User: What surface does this antibody Fv cover on its target, a bacterial DUF1540 domain-containing protein?

Target: MACGCGSTNGDGKKICDLVRSKGFEAMPTKVEHTIECTCGKEFKMTQLVQDCPHCGITYAVTPCSSDKKENIASCGENY

Starting Fv: VH: QVQLVESGGNVVQPGRSLRLSCTASGFTISDSFMHWVRQAPDKGLEWVAIILRVESKKFYADSVKGRFTISRDNSKDTLYLQMNSLRAEDTAVYYCAKQFESTGNSRGMDVWGQGTTVTVSS VL: DIQMTQSPSTLSASVGDRVTITCRASQSIYRMLAWYQQKPGKAPKLLIYKAYYLYSGVPSRFSGSGSGTEFTLTISGLQPDDFATYYCQQDYNWYTFGQGTKVEIK

Backbone model:
């Protein structure tokens, strides 16, 4: 799977928009991550764009960066 | 056997308050994102409010913000809409609805109640 | 706010017809669109999510297409049960419904 190497400057919304524009939002991450959401709850992130199931904050990561938790960025609520 | 049933609709005067209830069966309400959606007579659908699994996370349409409060009682599997300072334009059938899923692939609503009617008139 | 505009507002058709309803978004919503059917006095029913996936139990004569700002709901071989009002809804950034398309018997 080809990496998305376009400039997003770490902006979660730009990452989310890029992934969605390619139709990749439901594609699995390279590994499953446990995300500590700012709402205080944890959830398993398994796809490139995923809402926190507790509070609806949207998280995004590009395909090639999806093997590392630090590359996952918050996009804000219901993005 | 998943079901939502609204109640509490009534005829009230402008400026009064009314509380709607929505009772769930066949699923646990606190595990879902829950909505209120309304439909004025002979008009389309208008989203009103959402409550997330984190109960303090509540969001409203601008038309009702500051006047309406969504809440739930998890022990009764019941969703509420407290409607204060009612106006004629709040006249509608009010539906509660369950969001299809919480992953973000779809934020649409797959289970709806039958609706309860609120009429605000002098 | 994302505005959703449906066309036509009303459509007359006969059983067996192919019916097409269009929904336009004021900005790109990618594929984040749902279609609902509503009959008089009843709650809406989800038909299609993410622009083209059929919800469980929905007949295969219903199909959805489109992305970005232009979307279509198609009913192939209209049945008596299909005379209803249809709503599109964006679920990309909060929730906005189109104004509805009423499908009537010709």
């Amino acid at each position: 799977m080809a990496c998305g190497c376009g400039s997003t400057n770490g902006d979660g919304k730009k990452i989310c928009d890029l992934v969605r524009s390619k139709g990749f939002e439901a594609m699995p991450t390279k590994v499953e991550h446990t995300i500590e959401c700012t709402c205080g709850k944890e959830f398993k992130m398994t796809q490139l764009v995923q809402d926190c199931p507790h509070c609806g904050i949207t998280y995004a990561v590009t395909p090639c960066s999806s093997d590392k938790k630090e590359n996952i960025a918050s996009c804000g609520e219901n993005y | 056997q998943v079901q939502l049933v609204e109640s509490g609709g009534n005829v009230v005067q402008p400026g009064r308050s009314l509380r709607l209830s929505c009772t769930a069966s066949g699923f646990t309400i606190s595990d879902s994102f829950m909505h209120w959606v309304r439909q004025a007579p002979d008009k389309g659908l208008e989203w009103v409010a959402i409550i997330l699994r984190v109960e303090s996370k509540k969001f409203y349409a601008d038309s009702v913000k500051g006047r309406f409060t969504i809440s739930r009682d998890n022990s009764k599997d019941t969703l509420y809409l407290q409607m204060n300072s009612l106006r004629a334009e709040d006249t509608a059938v009010y539906y509660c609805a369950k969001q299809f899923e919480s992953t973000g692939n779809s934020r649409g609503m797959d289970v709806w109640g039958q609706g309860t009617t609120v009429t605000v008139s002098s | 706010d994302i505005q959703m505009t449906q066309s036509p507002s009303t459509l007359s058709a006969s059983v067996g017809d192919r019916v097409t309803i269009t929904c336009r978004a004021s900005q790109s919503i990618y594929r984040m669109l749902a279609w609902y059917q509503q009959k008089p006095g009843k709650a809406p029913k989800l038909l299609i999510y993410k622009a083209y996936y059929l919800y469980s139990g929905v007949p295969s004569r219903f199909s959805g297409s489109g992305s970005g700002t232009e979307f279509t709901l198609t009913i192939s071989g209209l049945q008596p049960d299909d005379f209803a009002t249809y709503y599109c809804q964006q679920d990309y950034n909060w929730y906005t419904f189109g104004q509805g398309t009423k499908v009537e018997i010709k």

Advisor: The heavy chain covers the target's P53–H54–C55 loop and nearby strand residues, including D51. The light chain lies over a helix bearing D17, R20 and S21, and both reach the tail, E77 to Y79. Numbering runs sequentially along each chain, and residues not marked heavy or light are the target's. All structures and outcomes here are computed predictions, not assay results.

User: Each candidate is compared with the reference, the best design so far. What does light Y30E do?

Advisor: It is computed to be strongly unfavorable. The CDR-L1 tyrosine lies against D17, R20 and S21, whereas glutamate yields no reliable pose. Losing the ring and putting an acid near D17 may both hurt.

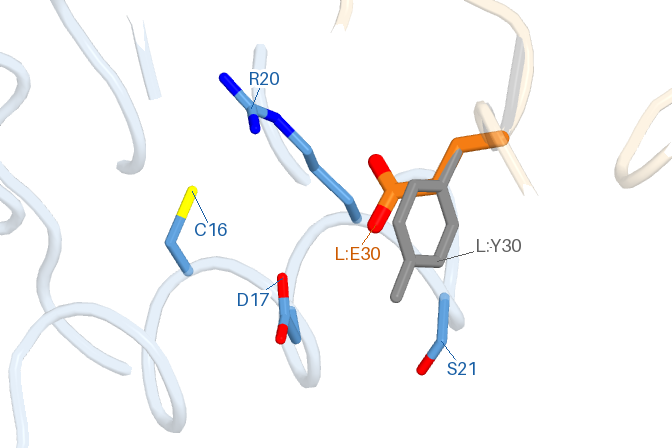
Light Y30E overlaid on the reference pose near D17, R20 and S21, with the old side chain gray, the new one orange and target residues blue. In every panel, a dashed line is a polar contact in that particular model; only those that persist from model to model count as bonds in the text.

User: And light M32E, in the same loop?

Advisor: The calculation strongly disfavors it. Methionine rests against R20. Glutamate could in principle pair with that arginine, but no dependable complex emerges.

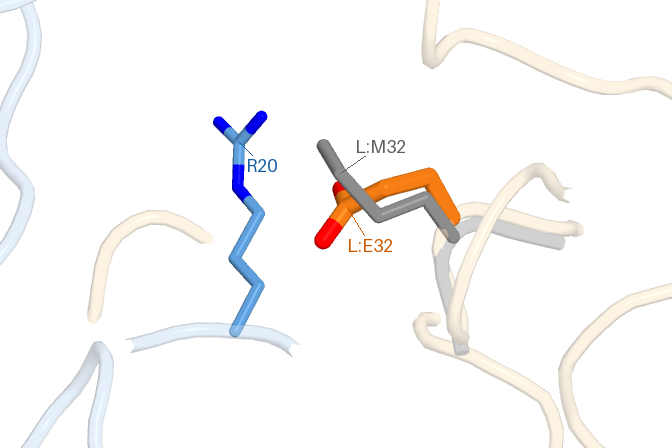
Light M32E overlaid on the reference pose beside R20.

User: What about heavy T103D, in CDR-H3?

Advisor: That is computed to be unfavorable. Threonine's backbone hydrogen-bonds to the backbone of D51. With aspartate, this position bonds to Q47 and heavy G104 takes over D51, suggesting that the loop slips. Light K50 also loses its salt bridge to E25.

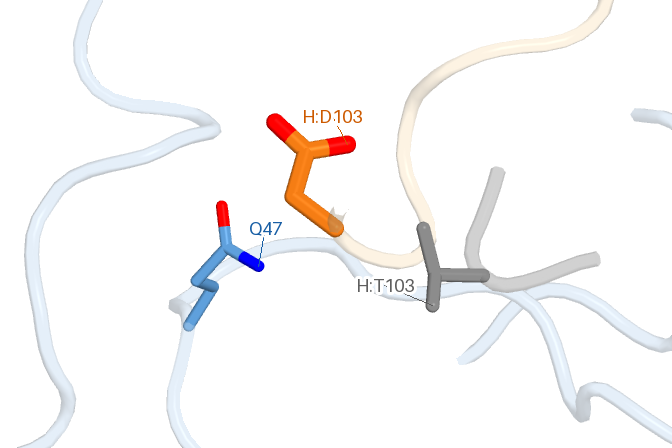
Heavy T103D near Q47, with the old binder overlaid on the new pose.

User: Next door, heavy S102A?

Advisor: It is disfavored by the calculation. Serine and alanine both touch P53, so the contacts leave this unexplained; a polar group may suit the spot better.

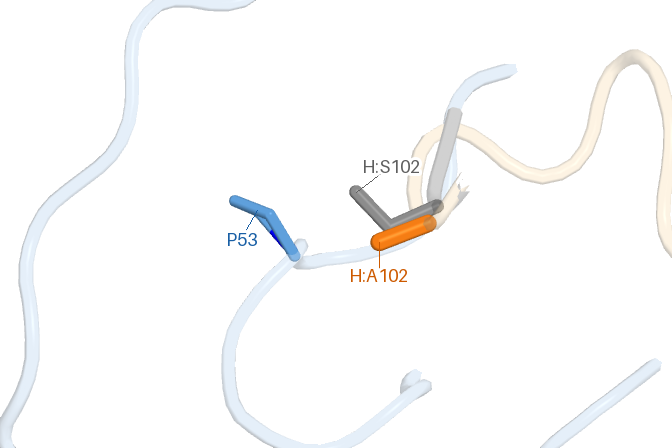
Heavy S102A beside P53.

User: How does light Y92L fare in CDR-L3?

Advisor: The calculation favors it, and it becomes the reference. Leucine keeps tyrosine's contact with R20 but gives up a hydrogen bond to D17. Light Y30 also leaves D17, and light M32 leaves R20. These losses do not explain the gain, though a smaller side chain may fit more comfortably.

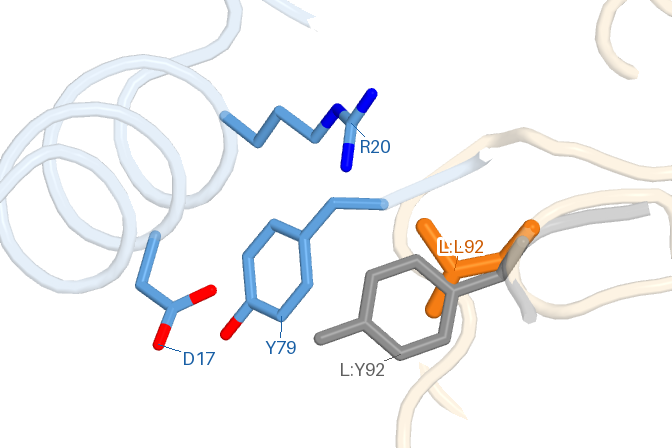
Light Y92L with D17, R20 and Y79.

User: And heavy L52K, in CDR-H2?

Advisor: This change is computed to be favorable and joins the reference. Lysine still lies against C55, as leucine does, and adds a hydrogen bond to N78. Its long chain and amino tip probably let it serve both loop and tail.

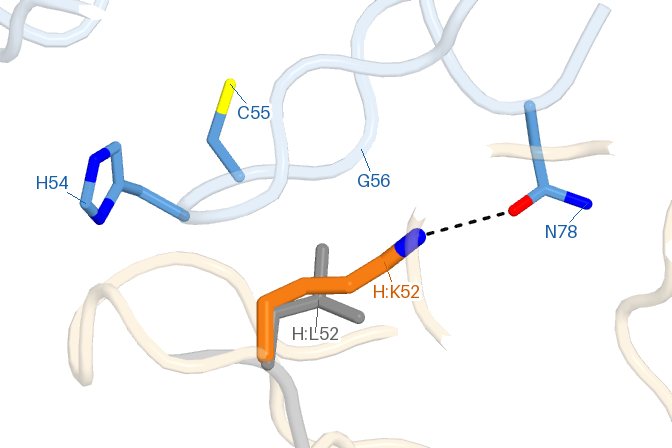
Heavy L52K with H54, C55, G56 and N78.

User: What does heavy S102N do?

Advisor: It is computed to be about neutral, so the reference stays. Asparagine keeps the P53 contact and adds a hydrogen bond to its backbone, with no clear benefit.

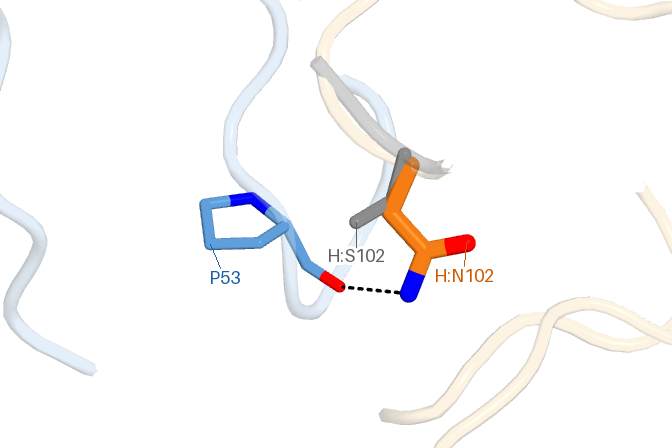
Heavy S102N beside P53.

User: How about heavy R107K + light Y95D?

Advisor: The pair is strongly disfavored and has no trustworthy pose. In the reference, the CDR-H3 arginine forms a salt bridge with D51 and hydrogen bonds to T58 and the Y79 backbone, while light Y95 only grazes N78. Lysine probably cannot reproduce that network, but either change could be responsible.

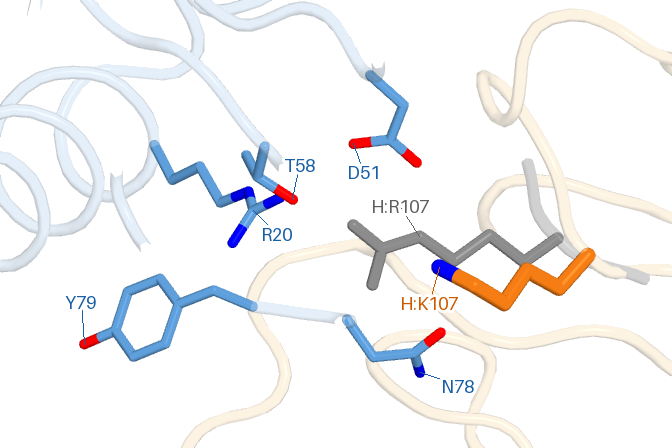
Heavy R107K overlaid on the reference pose among R20, D51, T58, N78 and Y79.

User: What happens with light M32E on the current reference?

Advisor: It is computed to be strongly unfavorable. Methionine now has no steady target contact. Glutamate gains a salt bridge with R20 but sits near the like-charged E25, and CDR-H3 loses contacts with P53, D51 and Q47. Repulsion and that disturbance may outweigh the new ion pair.

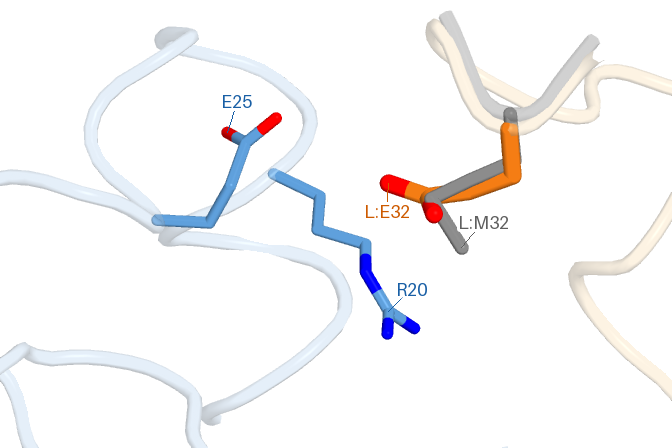
Light M32E with R20 and E25.

User: And heavy T103D in this setting?

Advisor: The calculation disfavors it here too. The backbone bond again moves from D51 to Q47, with heavy G104 stepping in. Heavy S102 loses P53 and heavy N105 loses Q47, consistent with a displaced loop.

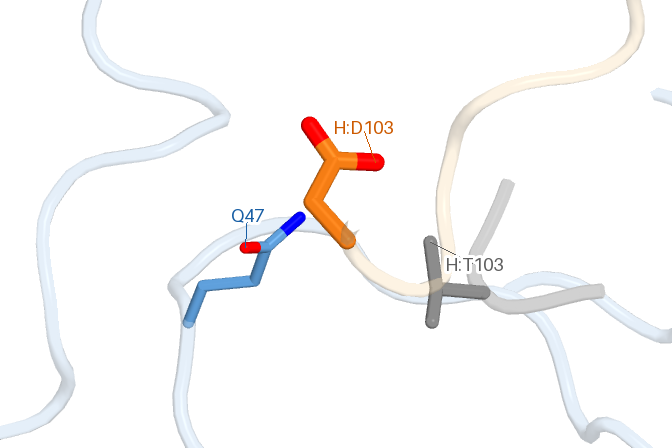
Heavy T103D near Q47, with the old binder overlaid on the new pose.

User: What of light Y30L + W94F?

Advisor: Together they are strongly disfavored. Leucine keeps R20 but loses S21, and light L92 comes off R20. Phenylalanine touches N78 just as tryptophan does. Thinner coverage of the helix is a plausible cause, though the two changes cannot be separated.

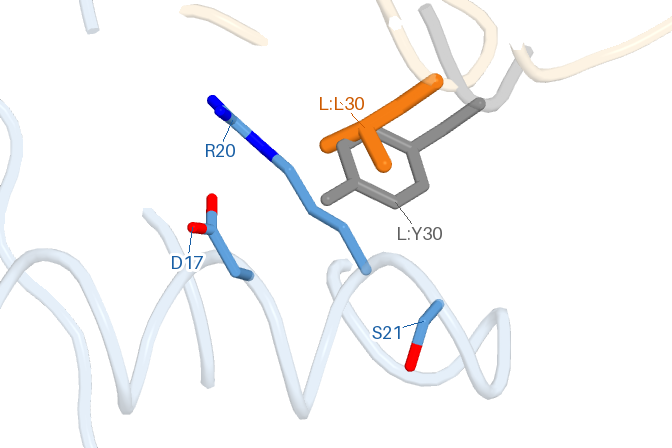
Light Y30L with D17, R20 and S21.

User: And light R31E?

Advisor: That is computed to be highly unfavorable. The CDR-L1 arginine only brushes G23 and E25, yet its replacement leaves no reliable pose. Reversing the charge near E25 probably introduces repulsion.

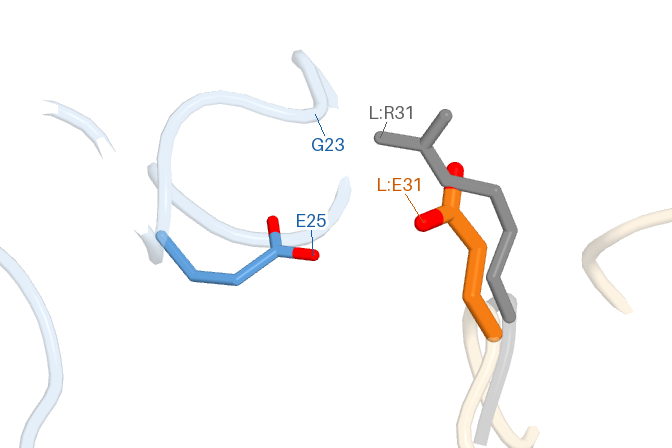
Light R31E overlaid on the reference pose near G23 and E25.

User: How does heavy K52E + light N93H do?

Advisor: The calculation strongly disfavors this candidate. Glutamate retains C55 but loses lysine's hydrogen bond to N78. In CDR-L3, histidine rests on Y79, where asparagine only skims N78. The lost bond and an acid near the E77-bearing tail may be costly, but neither change is isolated.

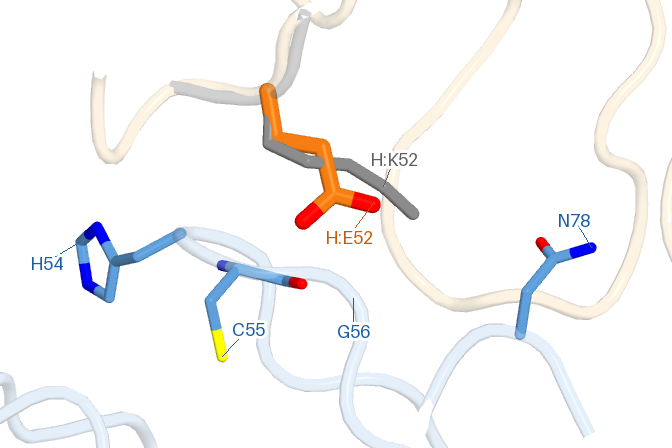
Heavy K52E with H54, C55, G56 and N78.

User: What about heavy R53Y?

Advisor: It is computed to be strongly unfavorable, with no credible pose. The CDR-H2 arginine lies against H54, pairs backbones with it and hydrogen-bonds to the P53 backbone. A rigid ring may be unable to follow this loop as closely.

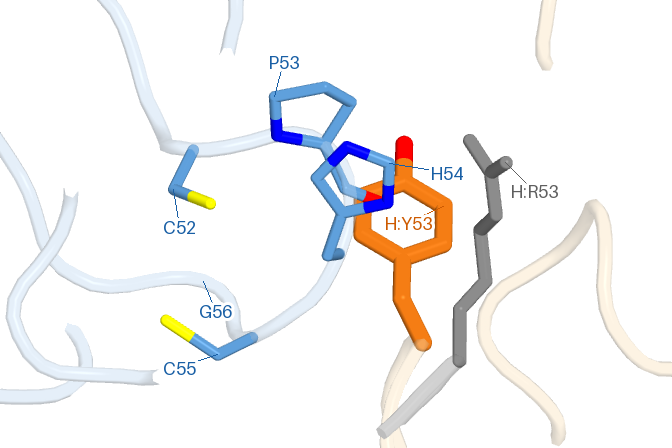
Heavy R53Y overlaid on the reference pose beside C52 through G56.

User: And heavy K52L + light Y95V?

Advisor: This combination is strongly disfavored, and its pose is uncertain. It removes the lysine that bonds N78 and the tyrosine that grazes it. Since the earlier Y92L reference tolerates heavy L52, suspicion falls on valine. Light Y95 may support the neighboring loops more than its slight contact suggests.

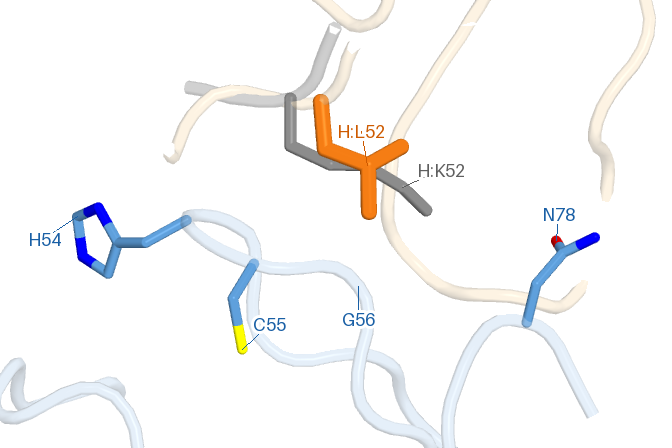
Heavy K52L with H54, C55, G56 and N78.

User: What does heavy T103N do?

Advisor: It is computed to be unfavorable. Asparagine makes only glancing contact with Q47 and Q50, and the D51 backbone bond again passes to heavy G104. Because a neutral residue shifts things as aspartate does, threonine's branched shape probably matters more than charge.

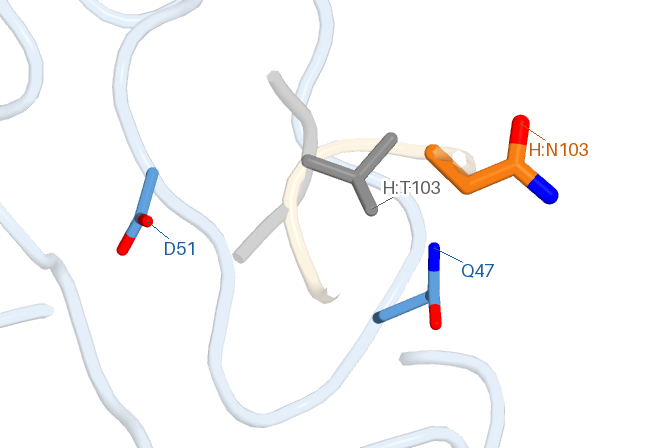
Heavy T103N with Q47 and D51.

User: How about heavy S102N + light N93R?

Advisor: The calculation favors the pair, which becomes the reference. Heavy N102 bonds to the P53 backbone. Light R93 replaces a faint N78 contact with a salt bridge to D17 plus packing and a hydrogen bond with Y79, despite the nearby positive R20. Light W94 also gains E77. As S102N alone is neutral, the arginine probably supplies the gain by linking helix and tail.

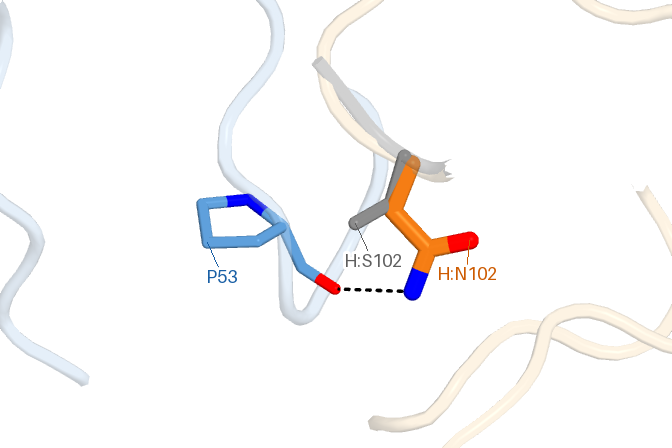
Heavy S102N beside P53.

User: And heavy G104Q + light Y30K?

Advisor: They are computed to be strongly unfavorable, giving no dependable pose. Glycine only skims D51, but its flexibility may be needed in CDR-H3. Lysine removes the ring covering R20 and S21 and brings a positive charge near R20. Either could be the cause.

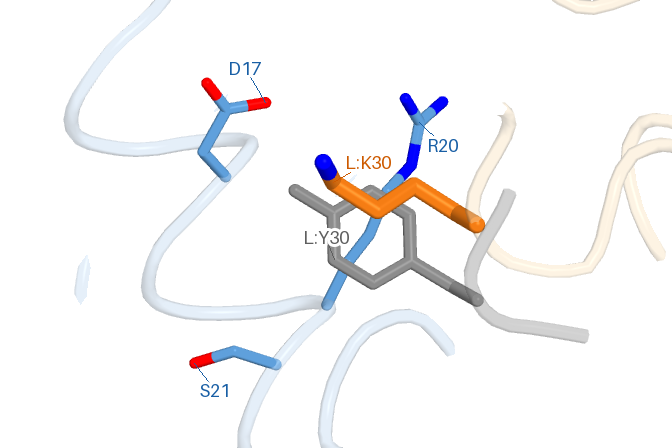
Light Y30K overlaid on the reference pose near D17, R20 and S21.

User: Which design comes out best overall?

Advisor: The one carrying heavy L52K + S102N and light Y92L + N93R. The calculation strongly favors it over the start, and its predicted interface is confident.

Final Fv: VH: QVQLVESGGNVVQPGRSLRLSCTASGFTISDSFMHWVRQAPDKGLEWVAIIKRVESKKFYADSVKGRFTISRDNSKDTLYLQMNSLRAEDTAVYYCAKQFENTGNSRGMDVWGQGTTVTVSS VL: DIQMTQSPSTLSASVGDRVTITCRASQSIYRMLAWYQQKPGKAPKLLIYKAYYLYSGVPSRFSGSGSGTEFTLTISGLQPDDFATYYCQQDLRWYTFGQGTKVEIK

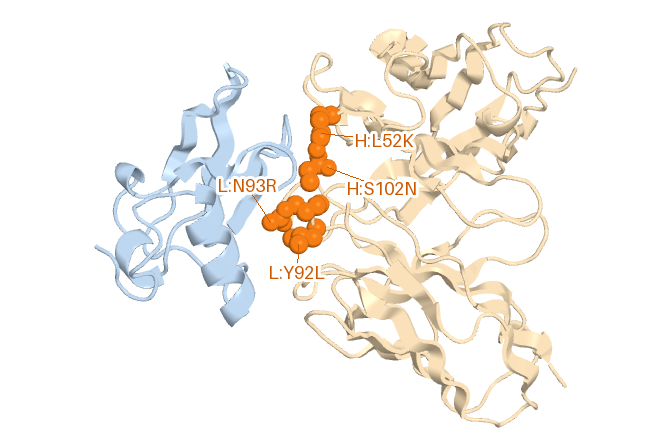
The final complex, with the target pale blue, the binder pale orange and side chains that differ from the start as orange spheres.

User: So what does this target want from a binder?

Advisor: The predictions favor a close grip on the P53–C55 loop by heavy F33, R53 and V54, with lysine at heavy 52 reaching N78 and heavy K57 pairing with E77. In CDR-H3, they favor serine or asparagine at 102 and threonine at 103, and retain R107 against D51. On the light chain, they favor tyrosine at 30 and leucine at 92 over the helix, and arginine at 93 joining D17 to Y79.

They argue against acids at light 30, 31 and 32, tyrosine at heavy 53, and aspartate or asparagine at heavy 103. Replacing heavy G104, heavy R107, light W94 or light Y95 also looks risky, although that evidence comes only from paired changes.